# Nanobody mutations against a DUF1652 domain-containing protein

The target is a DUF1652 domain-containing protein from the Stutzerimonas stutzeri group.

Target sequence: MSTRIRLPEALAELRQYFLPLRLEAITTSPSTVSLTLIDPRAERATIDDIACGPTLDRSELFALIGQIEARLRLTKPDMLDWLLTHQETSTGR

Starting nanobody, numbered sequentially along the chain: QVQLQESGGGLVQPGGSLRLSCAASGGFDDSIVLSWVRQAPGEGREWVSSILPLSGSKFYADSVKGRFTIARDNVKNTLYLLMDSLKSDDTAVYYCAKIWVNSRGGIGYHWGQGTQVTVSS

All structures and binding effects here are computed, and none has been tested experimentally.

## S57->R

How would you describe the impact of S57->R on binding?

Result: Negligible, the prediction says. In the binder's CDR2, serine hydrogen-bonds to target Y17 and rests against it. Arginine keeps only the packing, and binder L54 loses target A70. Neither loss appears costly, and the starting design remains the incumbent.

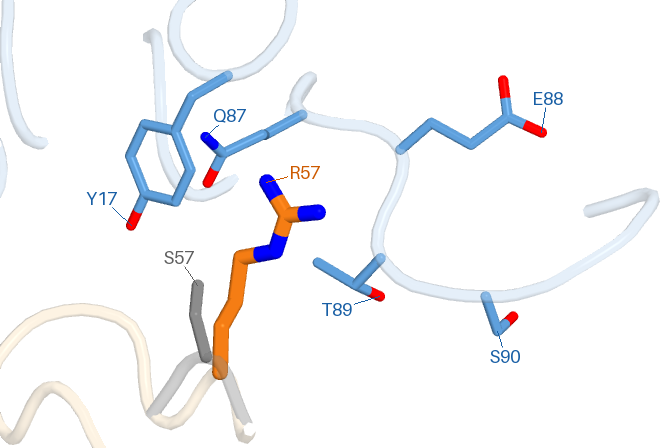
S57->R near target Y17 and Q87, with the old side chain gray, the new one orange and target residues blue. Throughout, dashed lines are the polar contacts of just the one model drawn; the discussion ignores those that don't recur across predictions.

## L54->T + I107->P

Is the L54->T + I107->P variant better than the incumbent, worse, or the same?

Result: Worse, as modeled. Threonine in CDR2 keeps target E69 but trades A70 for R73, while CDR3 position 107 moves from target Q67 to E60. The whole pose shifts, so neither mutation can be blamed alone.

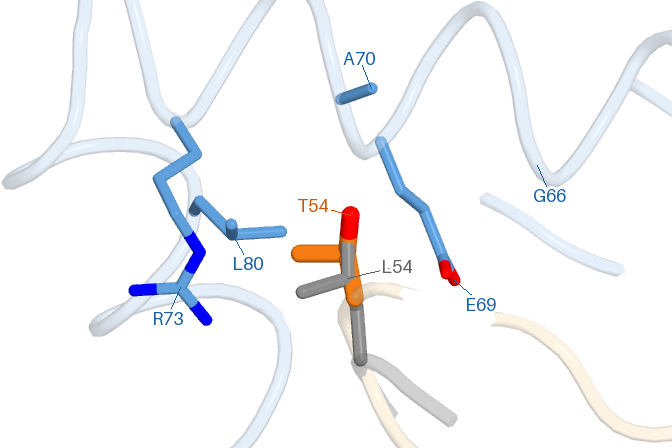
L54->T beside target E69, A70 and R73.

## S57->R + K58->T

Does S57->R + K58->T do anything to binding at all?

Result: Not really, it is predicted to be neutral. Arginine hydrogen-bonds to the backbone of target Y17 and reaches Q87, but binder S55 loses its bond to target E69. Gains and losses may cancel. Position 58 only grazes the target either way, and the incumbent stays.

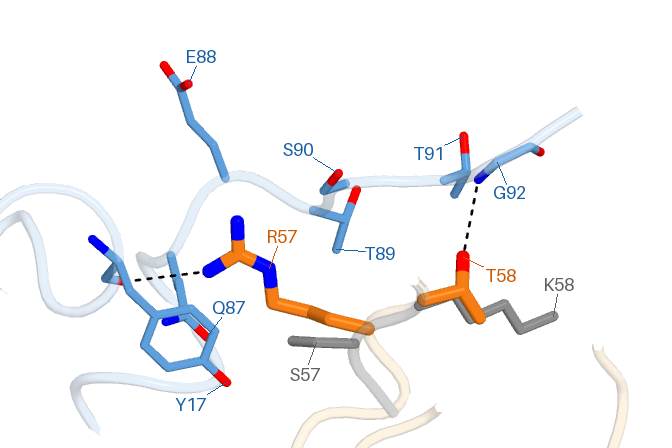
S57->R + K58->T near target Y17, Q87 and S90.

## V33->A + Y109->F

Can the V33->A + Y109->F variant out-bind the incumbent?

Result: Yes, it is predicted to, and both mutations carry forward. CDR1 position 33 switches from target F62 to A63. In CDR3, phenylalanine settles against target S59 and E60, where tyrosine made little contact.

Binder S35 gains a hydrogen bond to target S59, and L52 adds target F62 and G66, although I107 leaves target Q67. Together, the trimmed side chains may let the target helix sit closer.

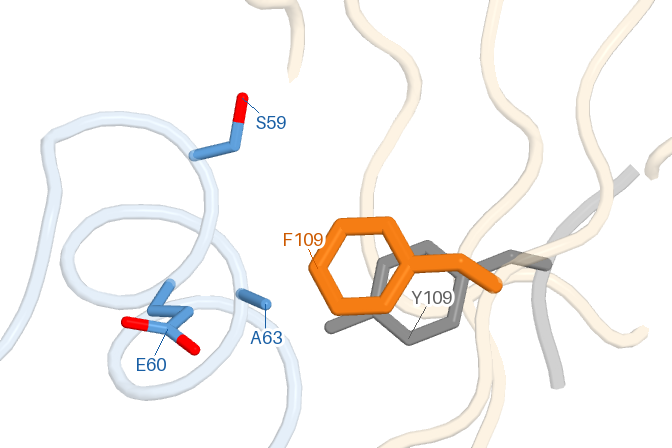
Y109->F beside target S59, E60 and A63.

## I99->L

What impact would you expect from I99->L?

Result: Positive, by prediction, making this the new incumbent. Leucine in CDR3 keeps isoleucine's contact with target A63 and adds S59. Moving the branch farther from the backbone probably fits the same hydrophobic bulk better across this helical turn.

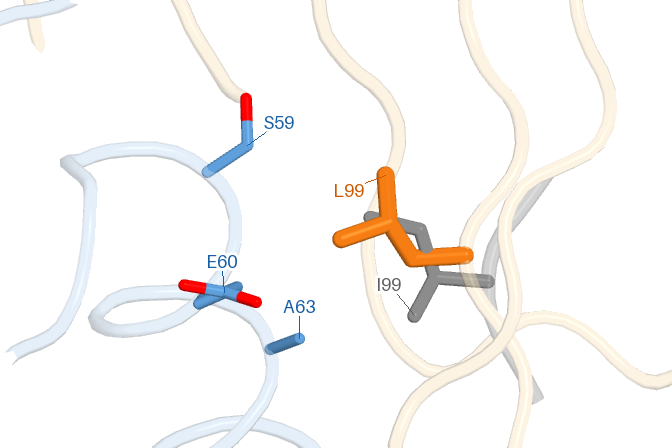
I99->L beside target S59 and A63.

## S55->L + L99->T

Would you call S55->L + L99->T better than the incumbent, worse, or the same?

Result: Far worse in predicted binding. At CDR2 position 55, hydrogen bonds to target Y17 and E69 give way to packing against E69, L80, L83 and L84. The shorter T99 loses target S59, as does binder S35, and A33 loses target A63. The added hydrophobic contact apparently cannot repay these combined losses.

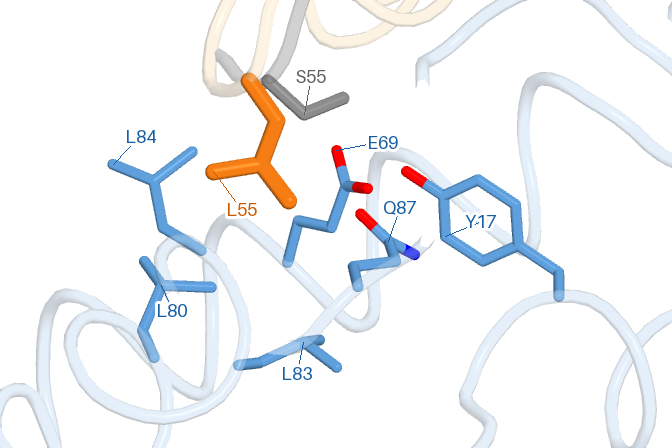
S55->L among target Y17, E69, L80 and L84.

## L52->F + L54->K

Does L52->F + L54->K change binding at all?

Result: Yes, it is predicted to weaken it greatly. In the incumbent, L52 lies against target F62, I65 and G66, and L54 against target E69, A70 and R73. The variant has no reliable placement, so crowding by phenylalanine or repulsion between lysine and R73 is conjecture.

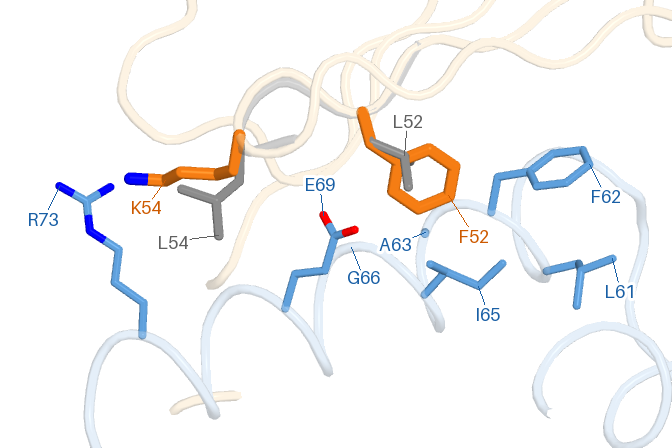
L52->F + L54->K laid onto the earlier design's pose, near target F62, I65 and R73.

## S35->L + L52->P

Can S35->L + L52->P beat the incumbent?

Result: No, its predicted binding falls far short, and its position on the target is uncertain. Leucine cannot reproduce the side-chain hydrogen bond from S35 to target S59. Proline may distort CDR2 where L52 meets target F62, I65 and G66.

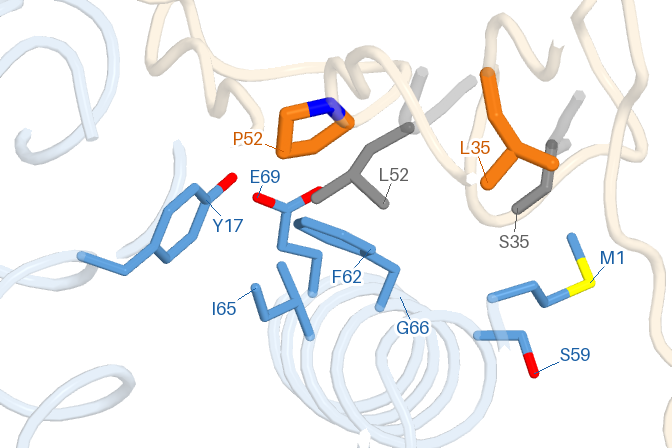
S35->L + L52->P with target S59, F62 and I65.

## I32->K + S50->K

How would you describe the effect of I32->K + S50->K?

Result: Strongly negative, as computed. Binder I32 normally covers target A63, G66 and Q67, while S50 touches target F62. No trustworthy pose emerges, but two long, charged lysines plausibly suit this largely nonpolar surface poorly.

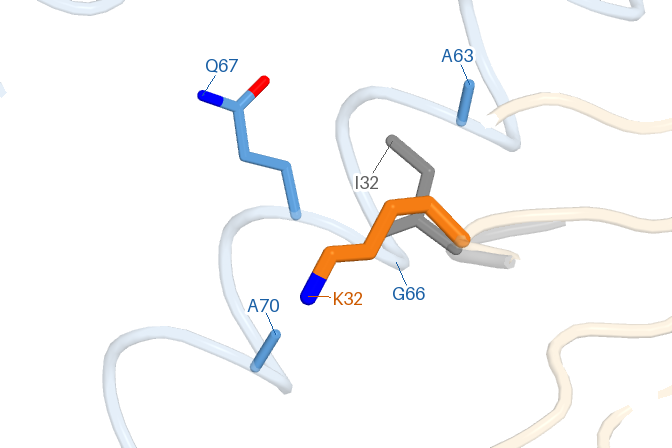
I32->K laid onto the earlier design's pose, near target A63, G66 and Q67.

## L52->W + S57->T

Is L52->W + S57->T better, worse, or level with the incumbent?

Result: Much worse, the prediction says. The original residues engage the target's F62 helix and Y17, respectively, and the replacements cannot be placed with confidence. Tryptophan may be too large here, though this pair does not isolate its effect.

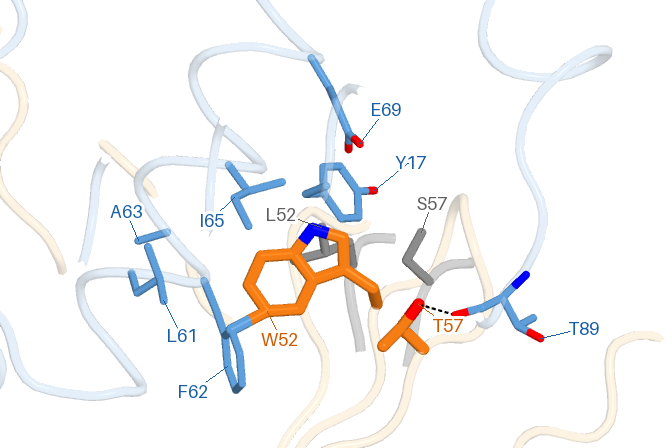
L52->W + S57->T with target Y17, F62 and I65.

## S57->W + F109->M

Does S57->W + F109->M make any difference?

Result: Yes, modeled binding weakens sharply. Tryptophan touches target Y17, Q87 and R93 but lacks serine's hydrogen bond, and methionine merely brushes target S59 and E60. Since S57->R loses that bond harmlessly, tryptophan's bulk or the missing phenylalanine ring is a likelier cause.

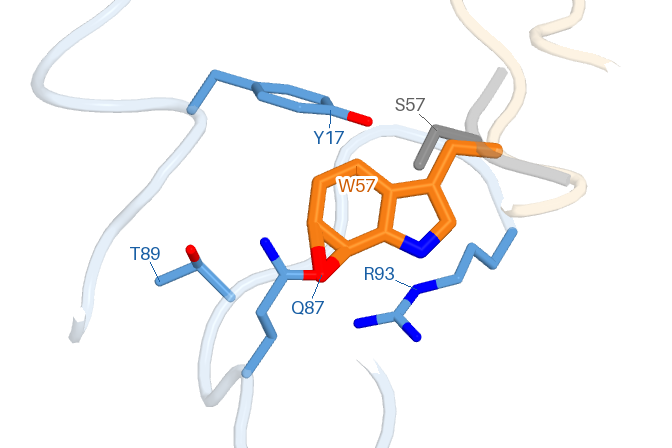
S57->W beside target Y17, Q87 and R93.

## I32->P + V101->H

Can the I32->P + V101->H variant out-bind the incumbent?

Result: No, it is predicted to trail badly. Proline in CDR1 keeps target G66 and Q67 but loses A63. Histidine in CDR3 finds no lasting partner, whereas valine touches target Q67. The S35 bond to target S59 and the F109 contact with target E60 also vanish, suggesting a wider loosening.

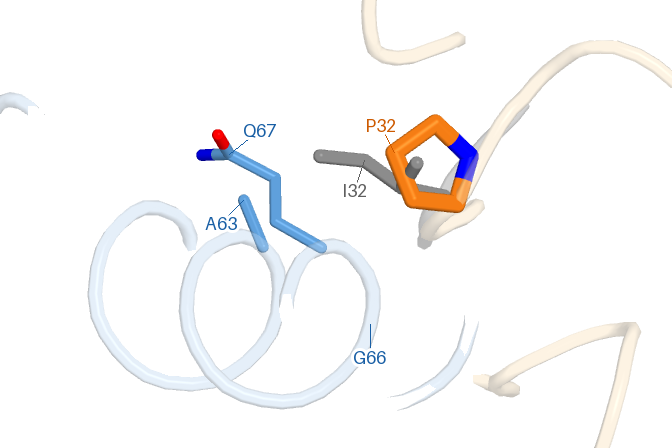
I32->P beside target A63, G66 and Q67.

## I32->V + L52->V

What is the likely impact of I32->V + L52->V?

Result: Positive, as modeled, and both mutations join the incumbent. V32 retains target A63, G66 and Q67. V52 keeps target F62 and I65 while giving up G66, and binder A33 gains target F62. The shorter hydrophobic pair may seat the helix more snugly, though neither valine is tested alone.

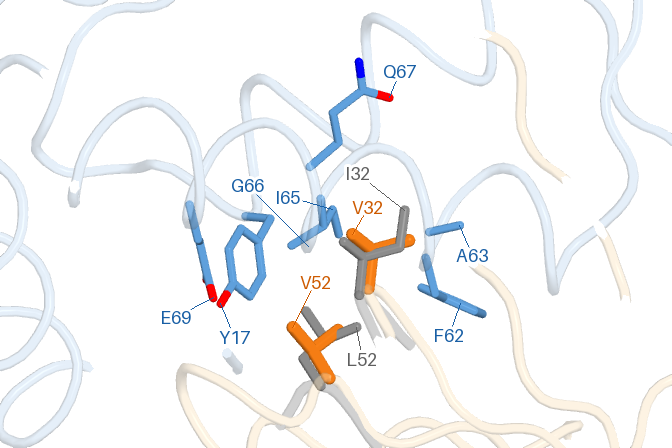
I32->V + L52->V along target F62, A63, I65 and Q67.

## V52->H

Is V52->H better than the incumbent, worse, or the same?

Result: Far worse, by prediction. Valine nestles against target F62 and I65, while histidine leaves no dependable pose. This single mutation suggests that a larger, polar ring fits the hydrophobic site badly, consistent with the earlier aromatic variants here.

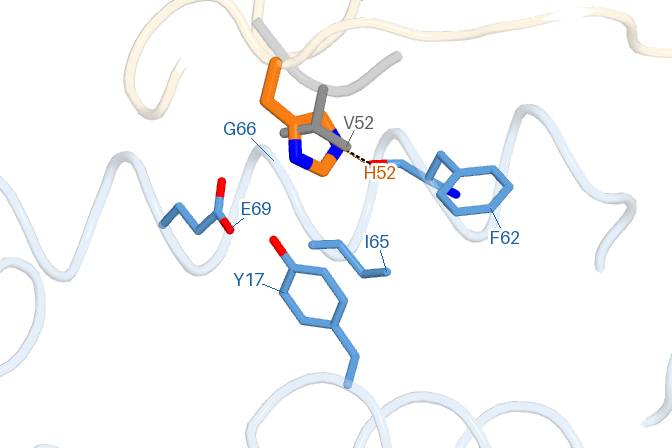
V52->H near target F62 and I65.

## S55->H

Does S55->H do anything to binding?

Result: Yes, it greatly weakens predicted binding. Histidine still hydrogen-bonds to target Y17 and reaches L84, but the side-chain and backbone bonds to target E69 disappear. Because S57->R + K58->T tolerates losing an E69 bond, the added bulk or lost backbone bond probably matters too.

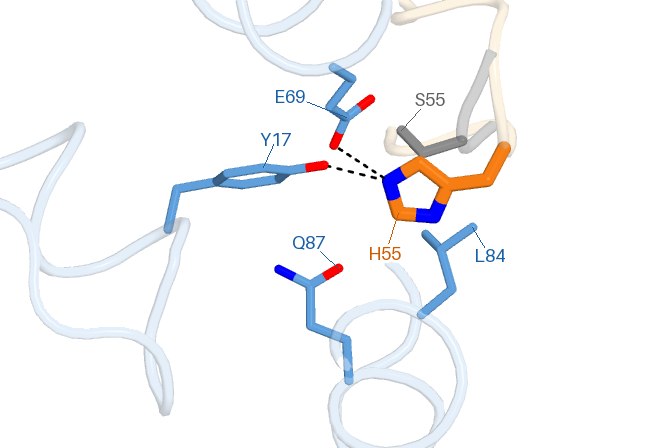
S55->H among target Y17, E69 and L84.

## F59->M

Can F59->M out-bind the incumbent?

Result: No, its computed binding falls far short. Binder F59 in CDR2 bridges target Y17 and F62, while methionine reaches only F62. Binder W47 also loses target F62, and L54 loses target A70. A flat ring seems better suited to joining the two target aromatics.

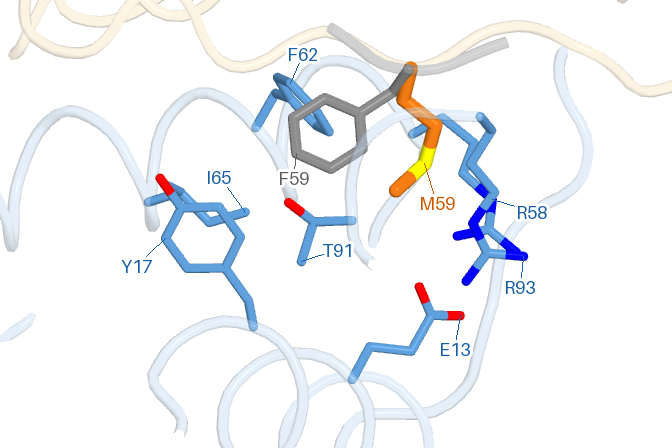
F59->M beside target Y17 and F62.

## What this target wants from a binder

The best design combines I32->V + V33->A + L52->V + I99->L + Y109->F. It has a confidently modeled interface and is predicted to bind far better than the start.

Final sequence: QVQLQESGGGLVQPGGSLRLSCAASGGFDDSVALSWVRQAPGEGREWVSSIVPLSGSKFYADSVKGRFTIARDNVKNTLYLLMDSLKSDDTAVYYCAKLWVNSRGGIGFHWGQGTQVTVSS

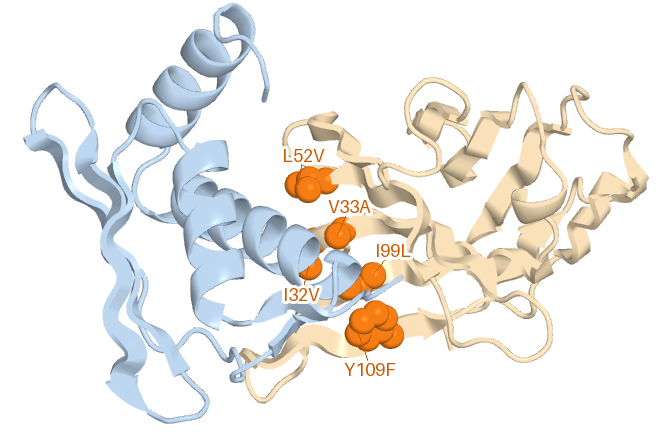
The final complex, with the target pale blue, the binder pale orange and mutated side chains as orange spheres.

The predictions favor compact hydrophobic side chains against the target helix from F62 to Q67, supplied by binder V32, A33 and V52. Near target S59, they favor L99 and F109 for packing, with S35 offering a hydrogen bond. Around target Y17, they favor an aromatic F59 that also reaches target F62, and a small, polar S55 that also bonds to target E69. Binder position 57 tolerates arginine without benefit.

The clearest things to avoid are histidine at binder position 52 or 55 and methionine at 59. Less certainly, because these come in pairs, the predictions also disfavor large aromatics at 52, and prolines or lysines facing the helix.